The target was a DUF4189 domain-containing protein from Gordonia.

Target sequence: MSMKRLIASVGIAAGLITTGAVAPTTPTADAAGTWGAIAWAYNGRAAGGYGSSTPGPAIREAKRRCGPQCGYFTFHDSCGAIAYQFSYGYNERRTRIARVWGYPSHRSARQAARNRLGWVTRVNSVCSWG

Starting minibinder sequence: NYYYLLKKKYPGAPPRSLRRAARYLRRARRSGSRRARRRAAEAAAVELGNPPPPPPGPPRAQVEELDLSGEALDRLLYLLESIN

This is the structural model for those sequences.
């Protein structure tokens, strides 16, 4: 049952396995796990990166697609999402933003972000594996 | 100097975030465009709200709502304009 998924422990093991890979020609993405990232801006622009054995390449790809001034967050062997709530009032636009990570699927990540805001104008998700 | 004004308003923000946000606001002051100033204020707000990387170890489900939405942006725009 359990699972909480044995995923919780995998992250630690992945780090150890990465350091144990002696042969430089043997990539062990499964052993090291994978990283995903979401880059985002207040205007609703968002983009993702994924599939890397360290967080850097995923961040760089996400920021390349989003823009150099975008913020970002990362996640390992899991999914993340970002949701936006744009509403209009006396000032031109009010913006609420929810960021989630550590979820097992695109759907669960998106749902968690939606649930935080109640309703959303946009939602995007990325899983570290694609 | 934007750094010290930002530190007064965001005392918990890391110094690197304060320096980067201050840089965005300084560049925006040199710009004549209202749109460019708003984008720079948005970048500063994002920088002040960047989370640290998640701790190493197993993934943990987390949800975070950013309170740097409209009100935080309005404060940065006001700061940018009041230091004329």
């Amino acid at each position: 049952m359990s699972m909480k998924r044995l995923i919780a422990s995998v992250g630690i093991a992945a780090g150890l396995i990465t350091t144990g890979a002696v042969a430089p020609t043997t990539p062990t993405a499964d052993a090291a796990g994978t990283w995903g990232a979401i880059a985002w801006a207040y205007n609703g622009r968002a983009a993702g990166g994924y599939g890397s054995s360290t967080p850097g390449p995923a961040i760089r790809e996400a920021k390349r697609r989003c823009g150099p001034q975008c913020g970002y967050f990362t996640f390992h062997d899991s999914c993340g999402a970002i949701a936006y709530q744009f509403s209009y009032g006396y000032n031109e636009r009010r913006t609420r933003i929810a960021r989630v990570w550590g979820y097992p699927s695109h759907r669960s990540a998106r749902q968690a972000a939606r649930n935080r805001l109640g309703w959303v104008t946009r939602v995007n998700s990325v899983c570290s594996w694609g | 100097n934007y750094y010290y004004l930002l530190k007064k308003k965001y005392p918990g923000a890391p110094p690197r975030s304060l320096r980067r946000a201050a840089r965005y606001l300084r560049r925006a002051r040199r710009s004549g465009s209202r749109r460019a100033r708003r984008r720079a204020a948005e970048a500063a707000a994002v920088e002040l709200g960047n989370p640290p990387p998640p701790p190493p170890g197993p993934p943990r489900a987390q949800v975070e709502e950013l309170d740097l939405s409209g009100e935080a942006l309005d404060r940065l725009l006001y700061l940018l304009e009041s230091i004329n």

All structures and outcomes described here were predicted computationally, and none was tested in the laboratory.

The first candidate, L68->W, was predicted to bind worse than the starting design. With either side chain at this loop position the binder had no reliable placement on the target, so no contact could explain the difference. The starting design remained the running best.

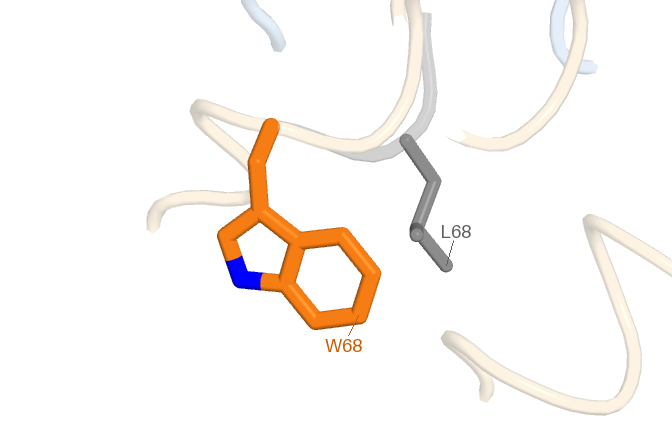
L68->W, with the old binder overlaid on the new pose, the old side chain gray and the new one orange; target residues, otherwise blue, are too distant to appear. Only one of the repeated predictions is pictured each time, with dashes for its possible hydrogen bonds; the text counts only contacts that most of the models share.

With Y24->R + A61->K + L68->K, predicted affinity fell. These mutations added positive charge to the binder's second helix and two loop positions, but the binding mode stayed uncertain, and they were dropped.

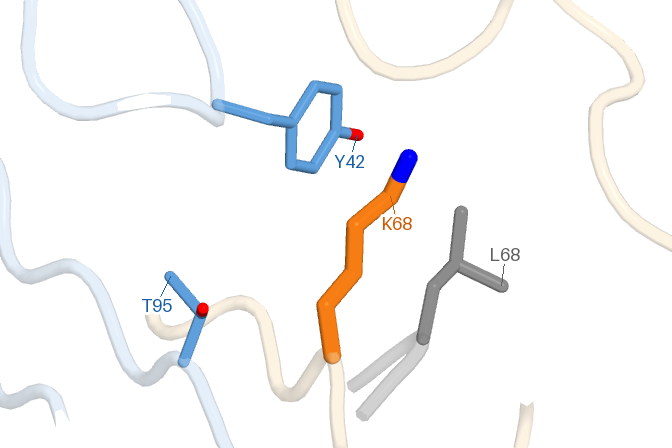
L68->K near target Y42 and T95, with the old binder overlaid on the new pose.

V63->E left predicted affinity about the same. Trading a small hydrophobic side chain for an acid in the binder's strand still gave no well-defined complex, and valine was retained.

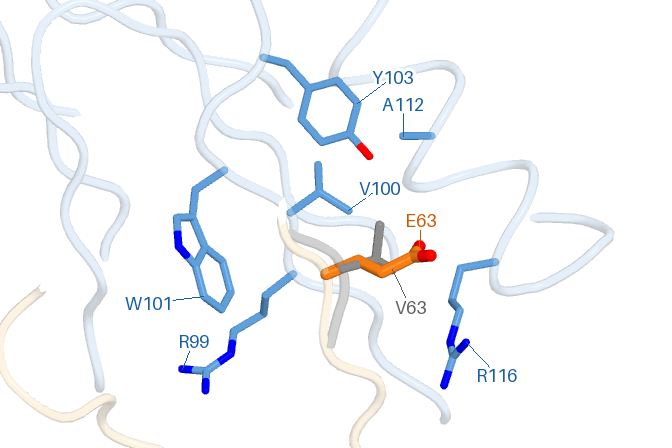
V63->E with target V100, Y103 and R116.

The candidate G49->H + A61->N was predicted to bind far better, and a definite binding mode emerged. Binder H49, at the end of the third helix, hydrogen-bonded through its backbone to target R99, while binder N61, in the loop before the strand, rested against target Y103. These contacts may have anchored two separate parts of the binder, though neither mutation was tested alone. The pair became the running best.

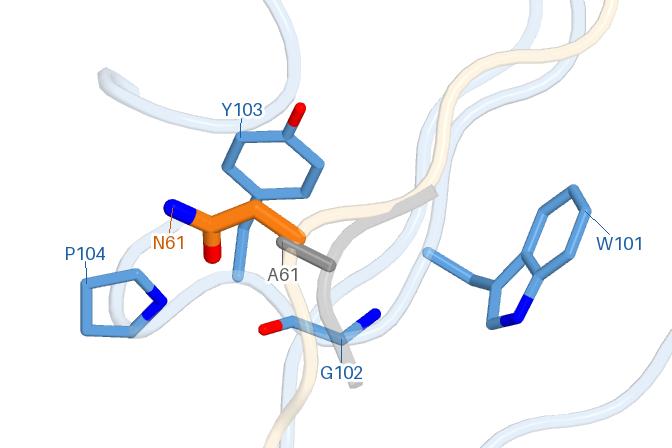
A61->N with target W101, G102, Y103 and P104.

Predicted affinity rose with E47->Q. The glutamate, in the binder's third helix, had only grazed target C70, whereas glutamine hydrogen-bonded to the backbone of target Q69 and C70. An amide can donate hydrogen bonds to backbone carbonyls and a carboxylate cannot, which probably explained the gain. Q47 was carried forward.

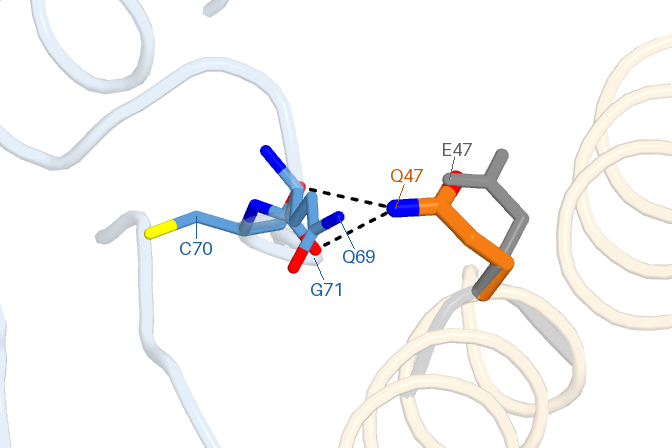
E47->Q beside target Q69, C70 and G71.

For E42->R + P51->I + D67->N, predicted affinity fell sharply. In the running best, binder E42 had lain against target Y42 and binder P51 against target F73, while binder D67 had no consistent partner. The candidate no longer docked convincingly and was discarded, with no way to tell which mutation was responsible.

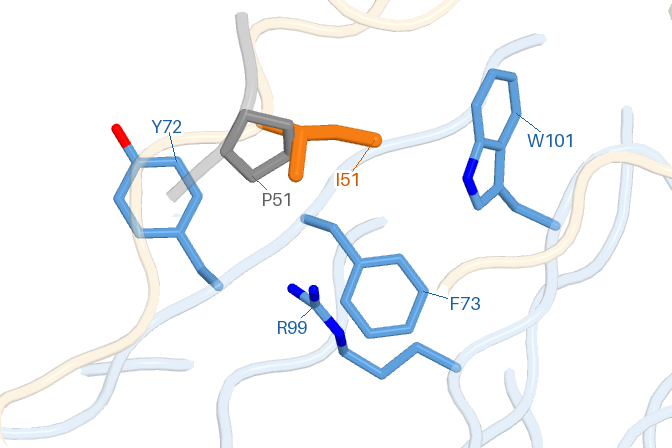
P51->I among target Y72, F73, R99 and W101.

P51->I + P58->R + E64->Q was predicted to bind better. In the binder's proline-rich loop, I51 kept the proline's contact with target F73 and also reached target R99 and W101, plausibly covering that largely aromatic patch more fully. Binder position 58 had no lasting contact before or after. In the strand, Q64 exchanged a salt bridge to target R99 for a hydrogen bond, while preserving backbone pairing with that residue and packing against target W101.

Farther along, binder L68 gained a backbone hydrogen bond with target T95 and contact with target I97, and binder S69 met target R94. Binder P54 and L66 lost their packing against target T74 and I97, respectively. The credit could not be divided, and all three mutations entered the running best.

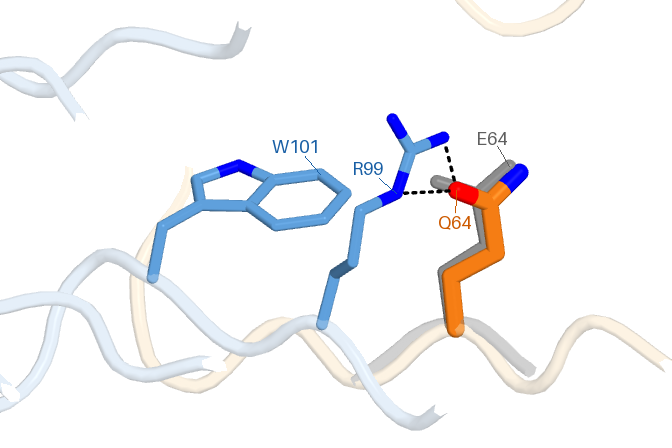
E64->Q beside target R99 and W101.

A large fall in predicted affinity followed P56->G + D67->N + G70->L. Binder P56 had leaned on target W35, binder D67 had by now formed a salt bridge with target R94, and binder G70 had brushed target E92 and R93. The candidate had no dependable binding mode. A looser loop and a lost charge pair may both have contributed, and the running best was unchanged.

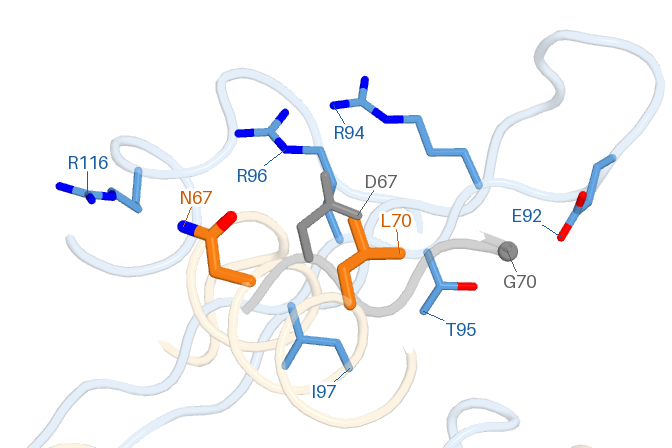
D67->N + G70->L near target E92, R94 and T95, with the candidate overlaid on the earlier pose.

The single mutation S69->K was predicted to bind far worse and was rejected. Serine, in the loop after the binder's strand, had fitted against target R94 and hydrogen-bonded to the backbone of target T95. Lysine hardly touched either, and neighbouring binder L68 lost its packing with target W40 and its hydrogen bond to target Y42. A long, positive side chain beside an arginine probably displaced this stretch of loop.

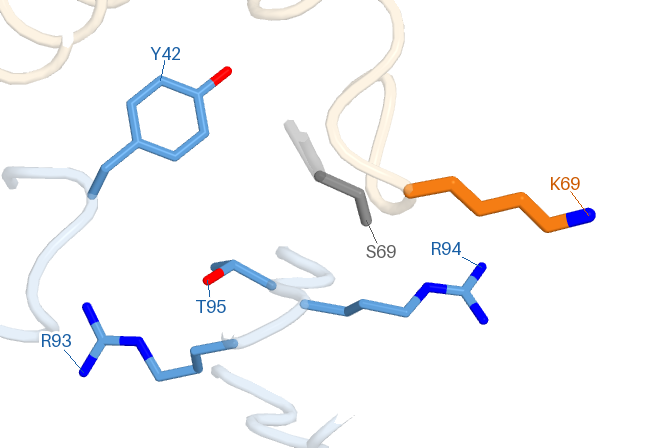
S69->K with target Y42, R93, R94 and T95.

On its own, G70->L lowered predicted affinity. Leucine, at the start of the binder's fourth helix, packed against target E92, which glycine had only skimmed, but binder S69 lost its hold on target R94 and T95. The added bulk apparently cost more next door than it gained, so glycine stayed.

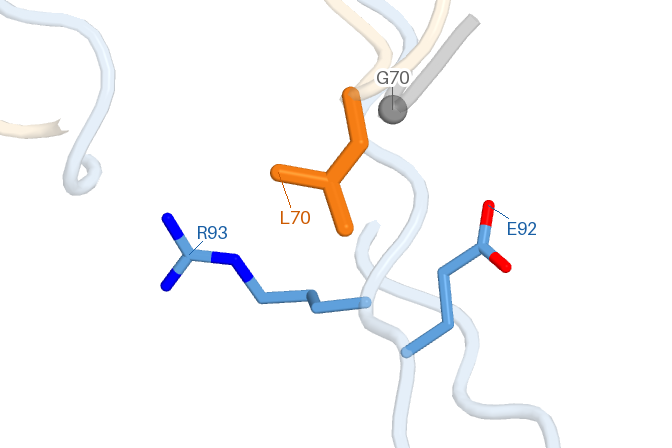
G70->L beside target E92 and R93.

Predicted affinity dropped steeply with Q64->W. Tryptophan still lay against target R99 and W101, but both the backbone and side-chain hydrogen bonds to R99 disappeared. Binder V63, E65 and P56 also lost their packing with target V100, L117 and W35, respectively. The large ring seemed to disturb the pairing of the two strands, and glutamine was kept.

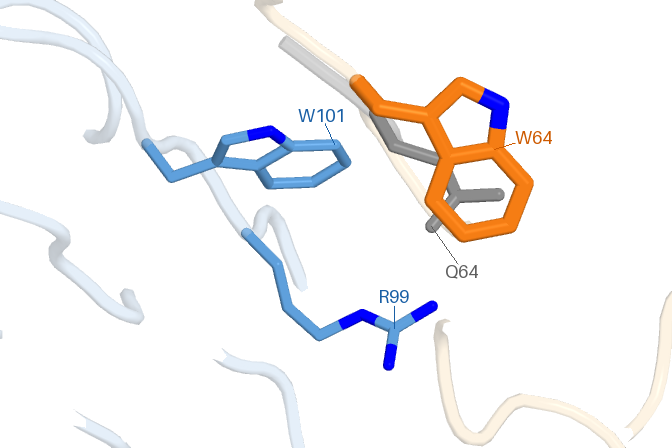
Q64->W beside target R99 and W101.

D67->N alone was predicted to bind worse. The aspartate's salt bridge to target R94 gave way to a glancing contact with target T95, although binder L66 regained packing with target I97. Because asparagine is nearly the same size as aspartate, the result pointed to the value of the negative charge. The running best kept D67.

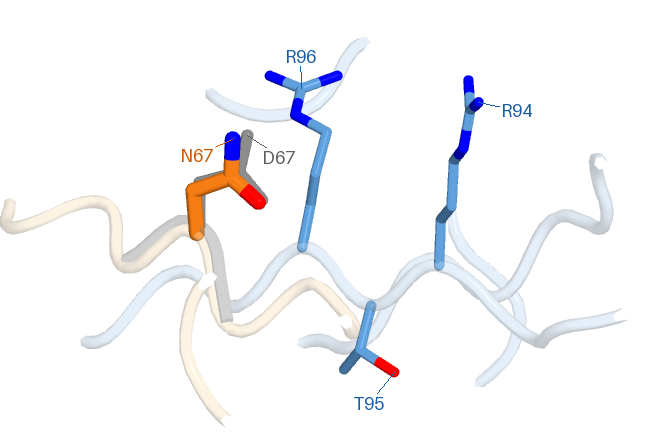
D67->N with target R94, T95 and R96.

With A45->L + G70->L, predicted affinity fell, and neither mutation was adopted. Position 45, in the binder's third helix, had no regular target partner in either form. Binder L70 again met target E92 while binder S69 lost its contacts, repeating the trade seen with G70->L alone. A new backbone hydrogen bond between binder I51 and target Y72 evidently did not compensate.

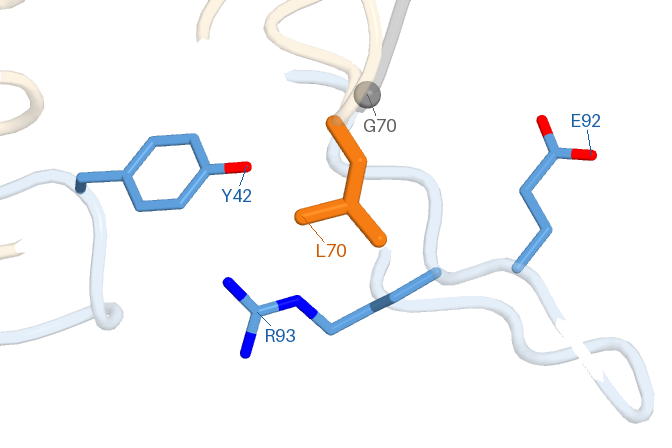
G70->L with target Y42, E92 and R93.

The combination E42->R + D67->N + G70->L was predicted to bind far worse. The binder shifted on the target: R42 and L70 had no stable contacts, and N67 sat loosely near target R99, W101 and R116 instead of pairing with target R94. Binder A43, V46 and P56 came away from target Q69, Y42 and W35, respectively. Two of these mutations had been unfavourable alone, so the role of R42 remained unclear. The running best stood.

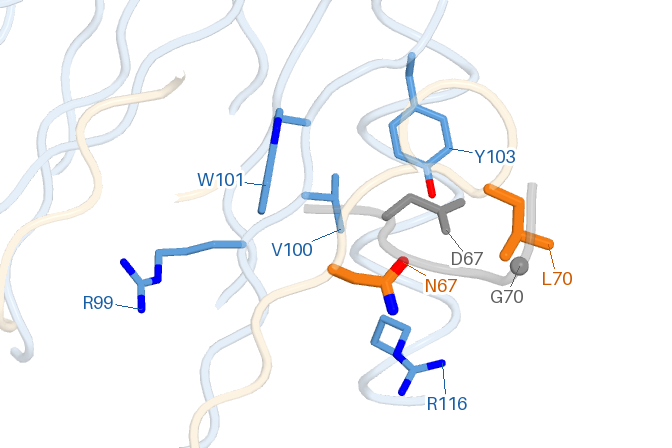
D67->N + G70->L with target R99, W101 and R116, the old binder overlaid on the new pose.

V63->I + Q64->E + D67->S sent predicted affinity far down and was set aside. In the binder's strand, V63 had nestled against target V100 and R116, Q64 had bonded to target R99, and D67 had paired with target R94. No trustworthy complex remained. Since glutamate had been tolerated at position 64 earlier, the lost aspartate or the larger isoleucine seemed a likelier cause.

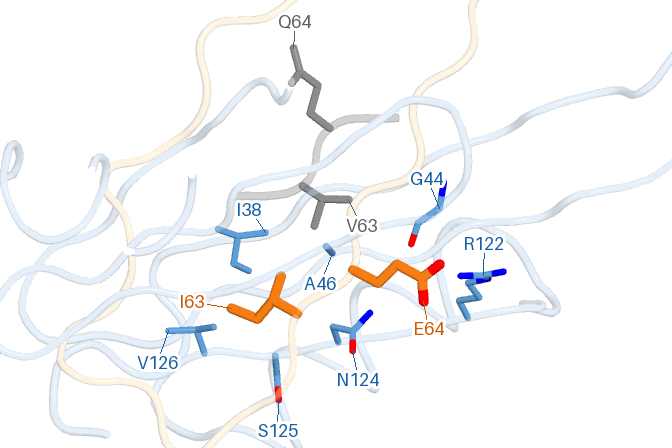
Q64->E + V63->I with target I38, R122, N124 and V126, the candidate overlaid on the earlier pose.

The candidate V46->Q + N50->D + R60->K was predicted to bind far worse. Binder V46 had packed against target W40 and Y42; glutamine touched target W40 and A41 and hydrogen-bonded to the backbone of target Y42 and Q69. Binder D50 preserved the contacts with target Y72, and binder position 60 stayed peripheral. Elsewhere, binder L68 lost target I97 and binder S69 lost its bond to target T95. Those losses, or the cost of burying a polar group, may have outweighed the new hydrogen bonds. None of the mutations was kept.

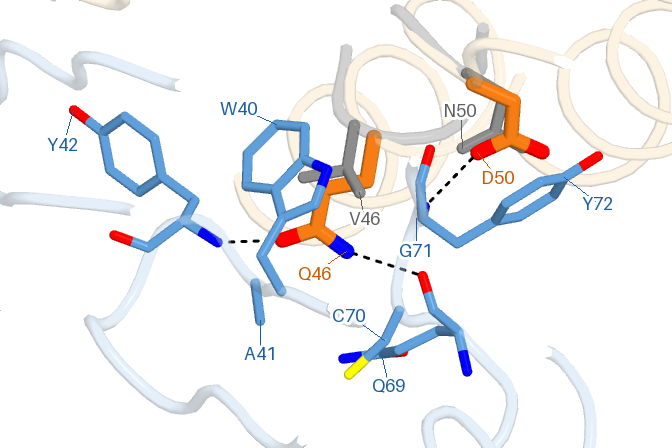
V46->Q + N50->D with target W40, Y42, Q69 and Y72.

Predicted affinity declined with N50->Q + V63->E + D67->T. Binder Q50 kept the hydrogen bond to target Y72 but lost the packing, and binder E63 held target V100 while exchanging contact with target R116 for a hydrogen bond to target Y103. Binder T67 touched target R96 in place of the salt bridge to target R94, and binder P53 left target W35 and P55. The missing salt bridge was a plausible contributor, as with D67->N, and the candidate was not retained.

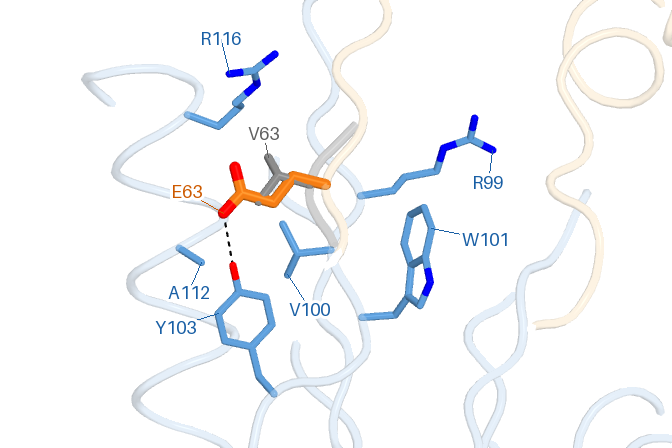
V63->E with target V100, W101, Y103 and R116.

The best design overall carried E47->Q + G49->H + P51->I + P58->R + A61->N + E64->Q. It had a confidently modelled interface and was predicted to bind far better than the start.

Final sequence: NYYYLLKKKYPGAPPRSLRRAARYLRRARRSGSRRARRRAAEAAAVQLHNIPPPPPGRPRNQVQELDLSGEALDRLLYLLESIN

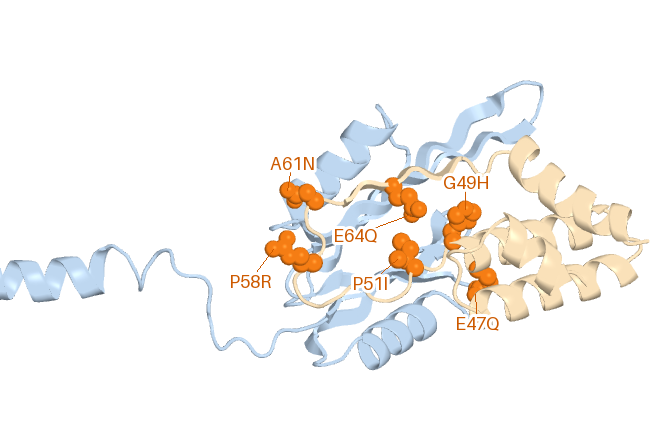
The final complex, with the target pale blue, the binder pale orange and the mutated side chains as orange spheres.

The predictions favoured a binder whose residues 61 to 68 paired backbone to backbone with the target strand from T95 to G102. Along that stretch, hydrophobic V63 covered target V100, and L66 and L68 covered target W40. Binder Q64 supplied a hydrogen bond to target R99, while the acids E65 and D67 met target R96, R116 and R94. Just beyond, the binder did best with a small hydrogen-bonding serine at 69 and glycine at 70.

Elsewhere, the favoured binder had an amide at 47 for the target backbone, and H49 and N61, whose benefit was seen only as a pair. It also set nonpolar side chains against the target's aromatic rings: V46 against target W40 and Y42, I51 against target F73 and W101, and loop prolines against target W35. The predictions argued against a bulky ring at binder position 64, removal of the charge at 67, lysine at 69 and leucine at 70, and more generally against gaining one contact at the expense of a neighbour's hydrogen bonds.